Minibinder substitutions against a SAR116 CENP-V/GFA protein

Target, a CENP-V/GFA domain-containing protein (possibly a single domain) from the unclassified SAR116 cluster: MKHYTGGCHCGQVRYQTSAELRPIIICHCRDCMKIIGNSIAATSAPEAEVEITETSLKWYRSSEIAERGFCSHCGASLFYRPTGTGRLAITAGTLDDASGLSCVGQIYAVSHPGFSPLPEGLQHVDDLYHQNKQTSDDDSSRW

Starting binder, 82 residues: QKKWPKEVHLAMVKAESEEELVEKLKEVLKEYIPDKEKLERVARKIAKEAKLPPGHKLIILIGGKNPTAEEIDIDYSNAPPQ

Backbone model:
């Protein structure tokens, strides 16, 4: 059984979990770009199994279906909470030791702005029936 | 405790009902589960266990070839639907 710890840069938000963290997936969506300034590598766990100790954690409701947890002191973005799911996504770079996790894929690569190459050799995840109909402007309303 | 093999295949689906999710899971998993009866059974089990809050896309993590339901996991995308 593995135990994971992590936190923000300034230390005012810390977390720990003994849950199995899923493999890392990199997201290139527009929300990640605007929140982080880059793609985000993340894992997740059941939220009930993540213990958070904090004095500065704030939640930004980024859409009707999601919240993003960040440290209001140092600005670190730590969490993504898809509402109603019971899951908590964790920014992989905030883990103290992520060496036991493998990165297995990437999502929303078509949304990448093109300032850097996409990771080589990493599978792209396609929506089986809807990704081929996706247009580049279908998420402009989030602006 | 589930251990992830090095070969993990990913898919992403969106479904508006459990019935739609069963059909999309079968389409995703048919490459990995050759037996038709097992395919139906596994897809139904995963669809029943999935939460389908409106608007989310599901990420399907497939652990190797001919997986059991225990070797398949679901999660939600790290971003709102595109």

The site spanned the target's Glu20 to Ile25 stretch, the region around Pro82, Thr85 and Arg87, and loops bearing Val104, Tyr108 and Gln123 to Tyr129. The binder met it mainly through three strands and their adjoining loops. All structures and outcomes here were computed, and none was confirmed by experiment. Each mutant was compared with its parent, the best design up to that point. Substitutions always refer to the binder.

1. For glutamate 7 to asparagine, the predicted binding verdict was neutral. Neither side chain at this loop position kept a steady contact with the target, so losing the charge probably mattered little. The pose shifted, and the binder's Lys57 formed a salt bridge with target Asp127, but the parent stayed.

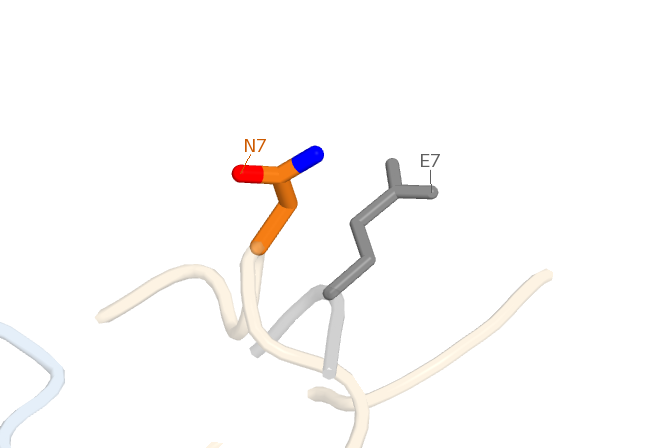
Glutamate 7 to asparagine, with no target residue close enough to draw; close-ups show the old side chain in gray, the new in orange and target residues in blue. Each close-up shows one of several predicted models, with close polar atoms joined by dashes; the text counts only contacts that most of the models share.

2. Tryptophan 4 to arginine, asparagine 78 to leucine and proline 80 to tyrosine together gave no predicted change in affinity. All lay in loops. Arg4 gave up tryptophan's hydrogen bond to target Glu20 and its contact with Pro23. Leu78 traded target Cys27 and Arg68 for the target's Tyr80, while the binder's new tyrosine lost proline's contact with target Asp31. The old contacts were apparently dispensable or compensated for, and the parent was kept.

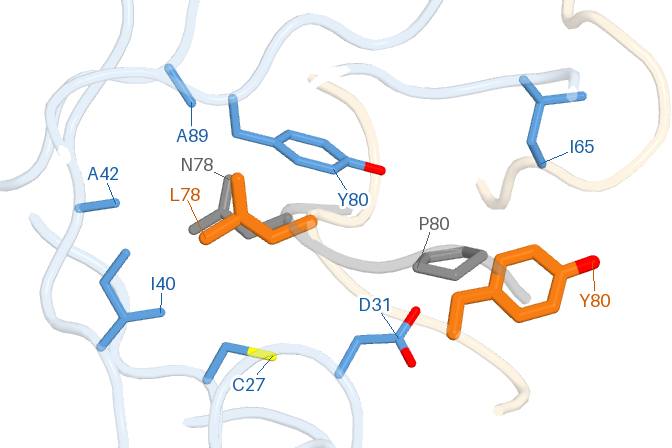
Asparagine 78 to leucine and proline 80 to tyrosine, with target residues including Cys27, Asp31 and Tyr80.

3. With leucine 10 to methionine, tyrosine 76 to glutamate and alanine 79 to leucine, engagement with the target likely faded. The mutant could not be placed reliably, so its contacts were unknown. In the parent, Leu10 on the first strand had nestled among target Ile25, Val104, Gly105, Gln123 and Val125. Tyr76 on the third had lain against target Pro82, Thr85 and Arg87, and Ala79 against Cys29. Disturbing either large side chain could have been costly, but the effects were inseparable.

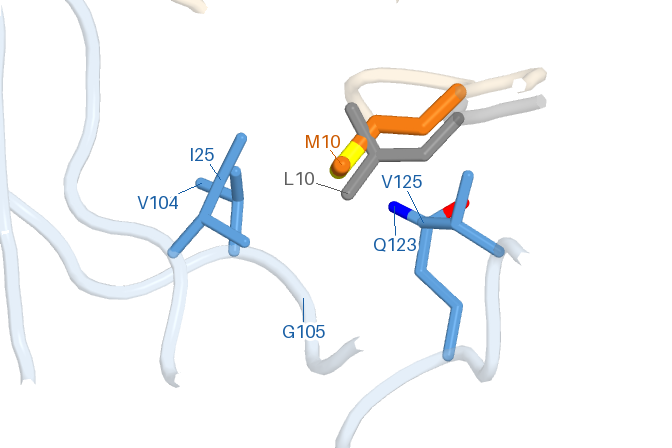
Leucine 10 to methionine, with target Ile25, Val104, Gly105, Gln123 and Val125.

4. The modelled grip of the proline 81 to histidine mutant neither tightened nor loosened. Proline, in the binder's tail, had rested on target Ile65, whereas histidine found no lasting partner in a shifted pose. That peripheral contact seemed to contribute little, and the parent remained.

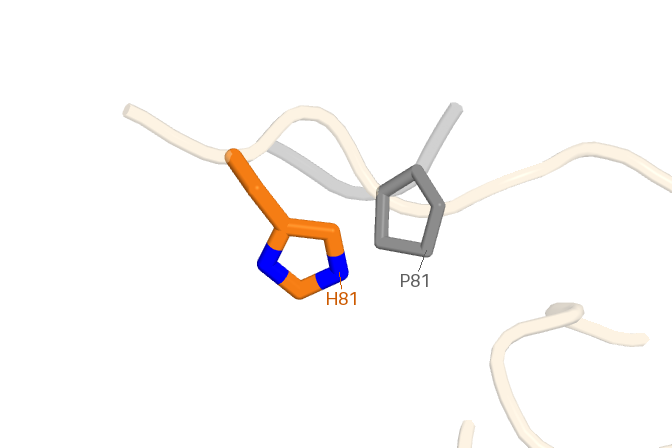
Proline 81 to histidine, with the old binder laid onto the new pose and no target residue within drawing range.

5. For aspartate 75 to tyrosine, the predicted verdict was unfavorable. From the third strand, aspartate had formed salt bridges with target Arg22 and Arg87 and a hydrogen bond with Ser44. Tyrosine leaned on target Arg22 and Ile25 but made none of those polar links, and the pose moved. A neutral ring was presumably a poor replacement for a compact carboxylate between positive charges.

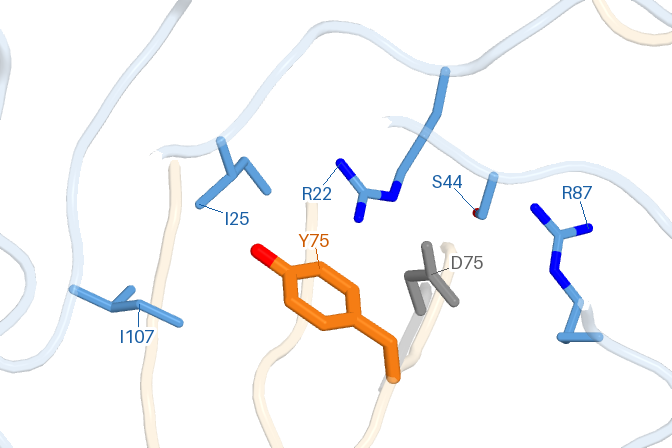
Aspartate 75 to tyrosine, with target Arg22, Ile25, Ser44, Arg87 and Ile107.

6. Leucine 10 to valine, histidine 56 to serine and aspartate 75 to phenylalanine brought a predicted loss of affinity. Valine kept leucine's target partners except Gly105. Serine lost histidine's hydrogen bond to the target Thr83 backbone and its contacts with Ile65, Pro82 and Thr85. Phe75, like tyrosine before it, touched target Arg22 and Ile25 without salt bridges. The binder's Asp73 paired with target Arg87 in the altered pose, yet the loss agreed with a need for the acid at position 75, though the other substitutions may have contributed.

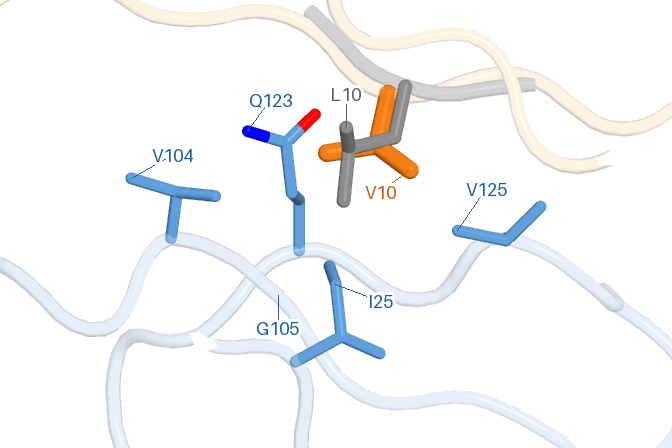
Leucine 10 to valine, with target Ile25, Val104, Gly105, Gln123 and Val125.

7. The leucine 10 to isoleucine mutant's engagement likely remained steady. Isoleucine no longer reached target Gly105 but preserved the other contacts, including the backbone hydrogen bond to Gln123. This largely nonpolar patch appeared to accept either branched side chain of that size. Leucine was retained.

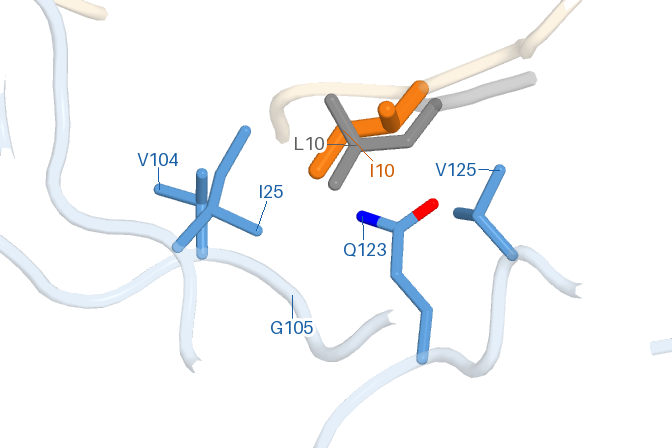
Leucine 10 to isoleucine, with target Ile25, Val104, Gly105, Gln123 and Val125.

8. With tryptophan 4 to tyrosine and histidine 9 to arginine, the modelled grip tightened. Tyr4 lacked tryptophan's hydrogen bond to target Glu20 but lay along the whole loop from Glu20 to Pro23, which the smaller ring may have fitted better. On the first strand, His9 had only grazed target Gln123, whereas Arg9 rested against Trp143, a common pairing of a cation with an aromatic ring. Either could have supplied the gain, and both passed into the new parent.

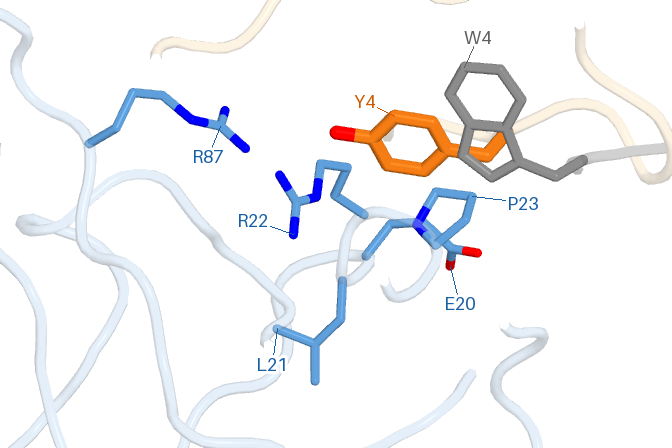
Tryptophan 4 to tyrosine, with target Glu20, Leu21, Arg22, Pro23 and Arg87.

9. For lysine 57 to valine, the computed verdict was favorable. Both side chains merely brushed target Tyr108, so direct contact did not explain it. Valine suits strands and may have steadied the second one. In the binder's tail, Asn78 gained a backbone hydrogen bond to target Arg68, Ala79 met Tyr108 and Gln82 met Cys29. This mutant became the parent.

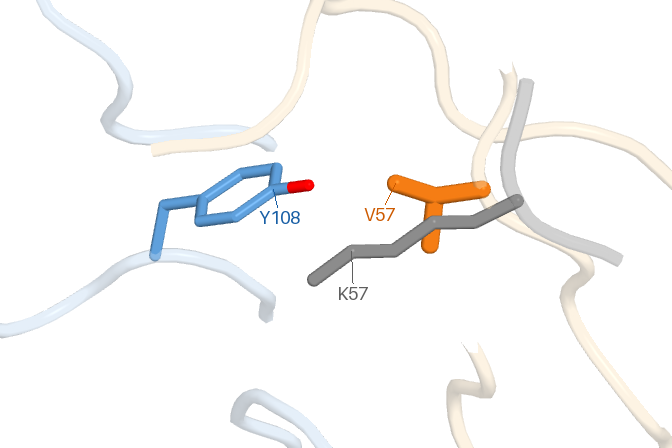
Lysine 57 to valine, beside target Tyr108.

10. Glutamate 7 to aspartate with glutamine 82 to lysine gave a predicted drop in affinity. Position 7 had scarcely reached target Trp143 and now had no steady partner. The terminal Gln82 had touched target Cys29 and Tyr108, and lysine held neither. The pose also shifted, drawing the binder's Tyr4 off target Glu20 and Leu21, so the cost may have been partly indirect.

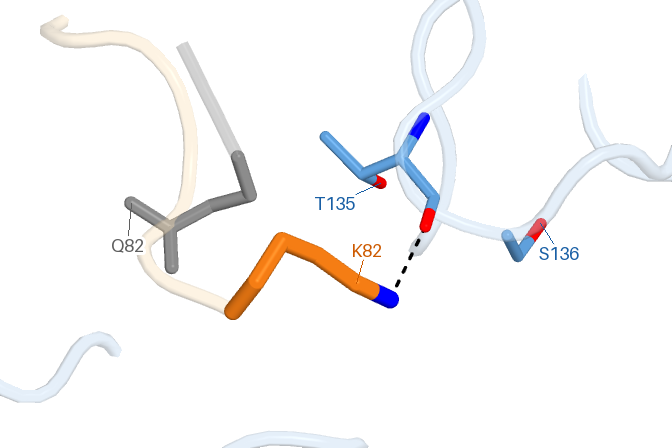
Glutamine 82 to lysine near target Thr135 and Ser136, with the old binder laid onto the new pose.

11. With tyrosine 4 to valine and alanine 11 to threonine, engagement likely weakened. Valine, probably too short to cover the target's Glu20 to Pro23 loop, lost all contact with it. Position 11, on the first strand, only skimmed target Val125 before and after. The binder's Leu10 also left target Val104 as the pose changed. The missing ring was the likelier cause, though it was not tested alone.

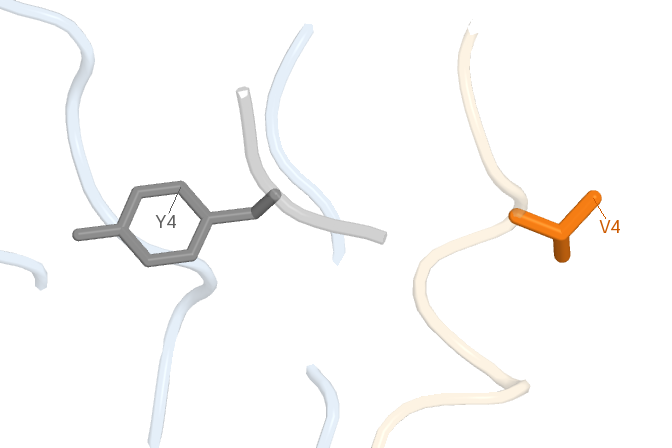
Tyrosine 4 to valine, with the old binder laid onto the new pose and no target residue near enough to show.

12. With glutamate 27 to tyrosine, aspartate 73 to tyrosine and serine 77 to alanine, the predicted grip grew firmer. In the binder's helix, Glu27 had no steady partner in the parent, while Tyr27 set its ring against target Tyr129. On the third strand, position 73 stayed out of contact and position 77 remained marginal. The binder's Asn78 exchanged its bond to target Arg68 for hydrogen bonds to Tyr80 and Tyr108. No single substitution could be credited, and all three were carried forward.

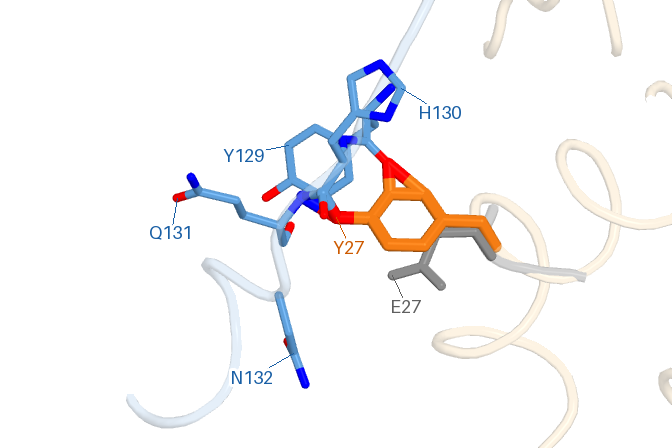
Glutamate 27 to tyrosine, with target Tyr129, His130, Gln131 and Asn132.

13. For leucine 10 to alanine, valine 28 to methionine and glutamine 82 to glutamate, the modelled verdict was unfavorable. Ala10 kept the backbone hydrogen bond to target Gln123 and still touched Val125, but lost Ile25, Val104 and Gly105. The other positions gave up only glancing contacts, with target Tyr129 and Ser111 respectively. An underfilled hydrophobic patch was the most plausible explanation.

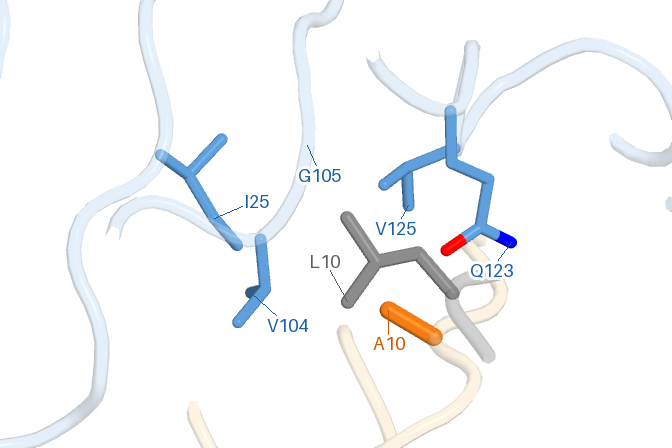
Leucine 10 to alanine, with target Ile25, Val104, Gly105, Gln123 and Val125.

14. Lysine 6 to histidine, isoleucine 62 to threonine and lysine 65 to phenylalanine produced a predicted loss of affinity. None of these positions had much contact with the target before or after. The pose nevertheless moved, and the binder's Tyr4 came away from target Glu20, Leu21 and Arg22. A polar residue at position 62 may have unsettled the second strand, but the contacts did not identify a cause.

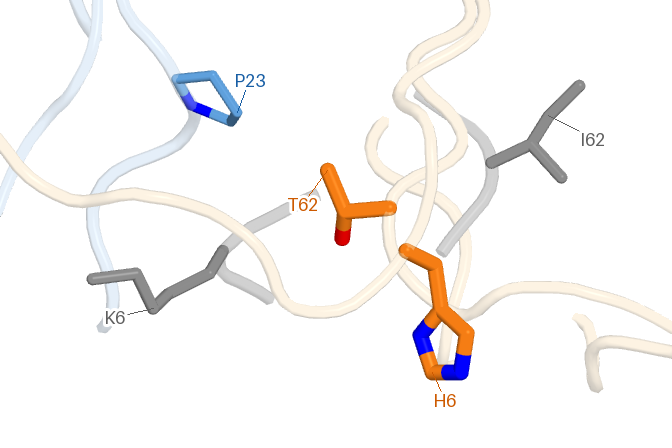
Isoleucine 62 to threonine and lysine 6 to histidine, with target Pro23 and the old binder laid onto the new pose.

15. The glycine 55 to isoleucine mutant's engagement likely fell sharply. Glycine had only grazed target Ile65, and isoleucine made no steady contact. Glycine permits backbone angles that a branched residue resists, so the loop leading into the binder's His56 may have been distorted. In the shifted pose, the binder's His56 bonded to target Tyr108, and its Tyr4 lost Glu20, Leu21 and Arg22.

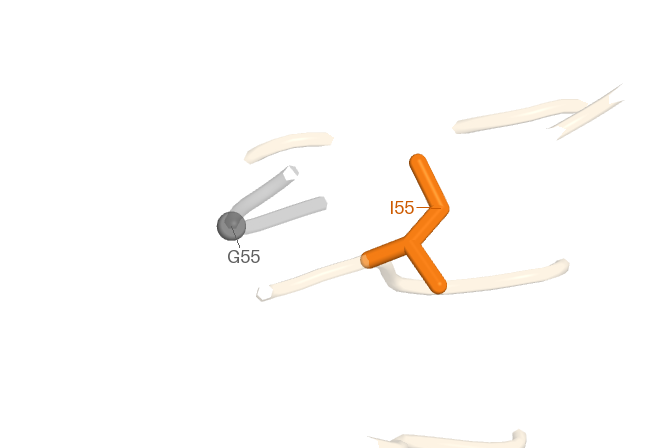
Glycine 55 to isoleucine, with the old binder laid onto the new pose and no target residue close enough to draw.

16. With tyrosine 27 to glutamate and histidine 56 to leucine, the computed grip was essentially unchanged. Restoring glutamate removed the contact with target Tyr129. Leucine still covered target Ile65 and Pro82 but lost Thr85 and the hydrogen bond to Thr83. Unless the effects offset each other, neither Tyr27 nor that bond was essential, which cautioned against crediting Tyr27 for mutant 12. The parent stood.

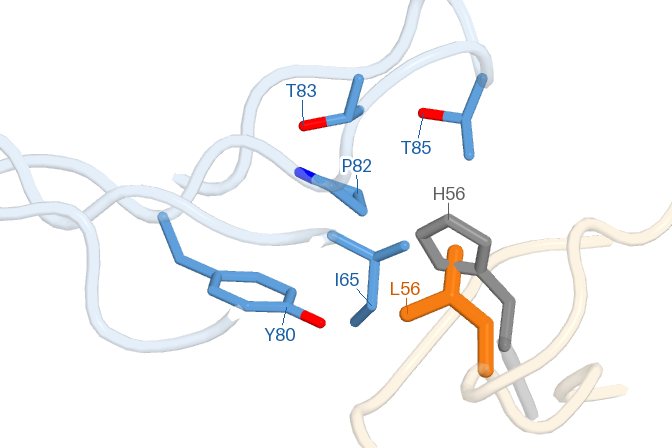
Histidine 56 to leucine, with target Ile65, Tyr80, Pro82, Thr83 and Thr85.

17. For tyrosine 4 to phenylalanine, valine 13 to asparagine and isoleucine 62 to tryptophan, the predicted verdict was unfavorable. Phe4 retained target Arg22 and Pro23 but not Glu20 or Leu21. Asn13 lost a faint contact with target Asp127, and position 62 stayed clear of the target. As the pose shifted, the binder's Leu10 slipped off target Val104 and Gln123. The missing hydroxyl or disturbed strands could have been responsible.

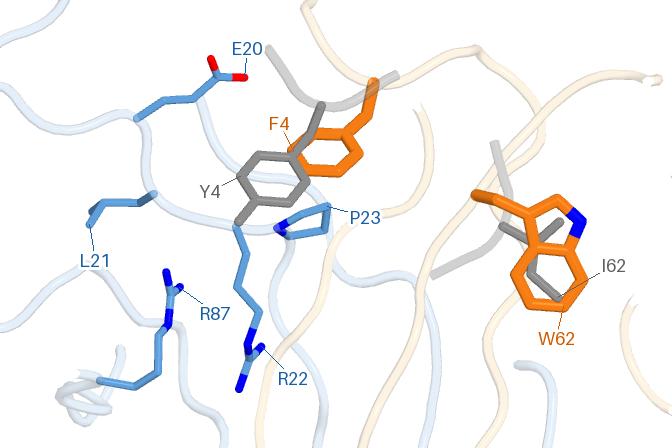
Tyrosine 4 to phenylalanine and isoleucine 62 to tryptophan, with target Glu20 to Pro23 and Arg87.

The best design was mutant 12, carrying Tyr4, Arg9, Tyr27, Val57, Tyr73 and Ala77. Its interface was modelled with confidence, and its predicted binding was far better than that of the start.

Final binder: QKKYPKEVRLAMVKAESEEELVEKLKYVLKEYIPDKEKLERVARKIAKEAKLPPGHVLIILIGGKNPTAEEIYIDYANAPPQ

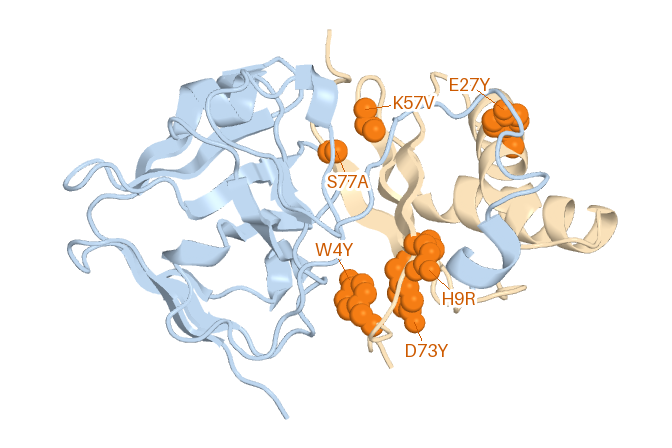
The final complex, with the target in pale blue, the binder in pale orange and side chains that differ from the start as orange spheres.

For this target, the predictions favored aspartate at binder position 75, between target Arg22 and Arg87, and leucine or isoleucine at position 10, against target Ile25, Val104 and Val125. They leaned toward tyrosine at position 4 along the target's Glu20 to Pro23 loop, although it was never isolated. Histidine or leucine at position 56 covered target Ile65 and Pro82. The binder's Met12, Ile59, Leu61 and Tyr76 supplied further hydrophobic contact, but their preferences were largely untested. With little direct contact, glycine at 55 and valine at 57 were also favored, probably for their effect on the backbone.

The predictions argued most clearly against isoleucine at binder position 55 and an aromatic ring in place of Asp75. More tentatively, since the evidence came from combined substitutions, they disfavored shrinking Leu10 or Tyr4 and replacing Tyr76 or Ile62.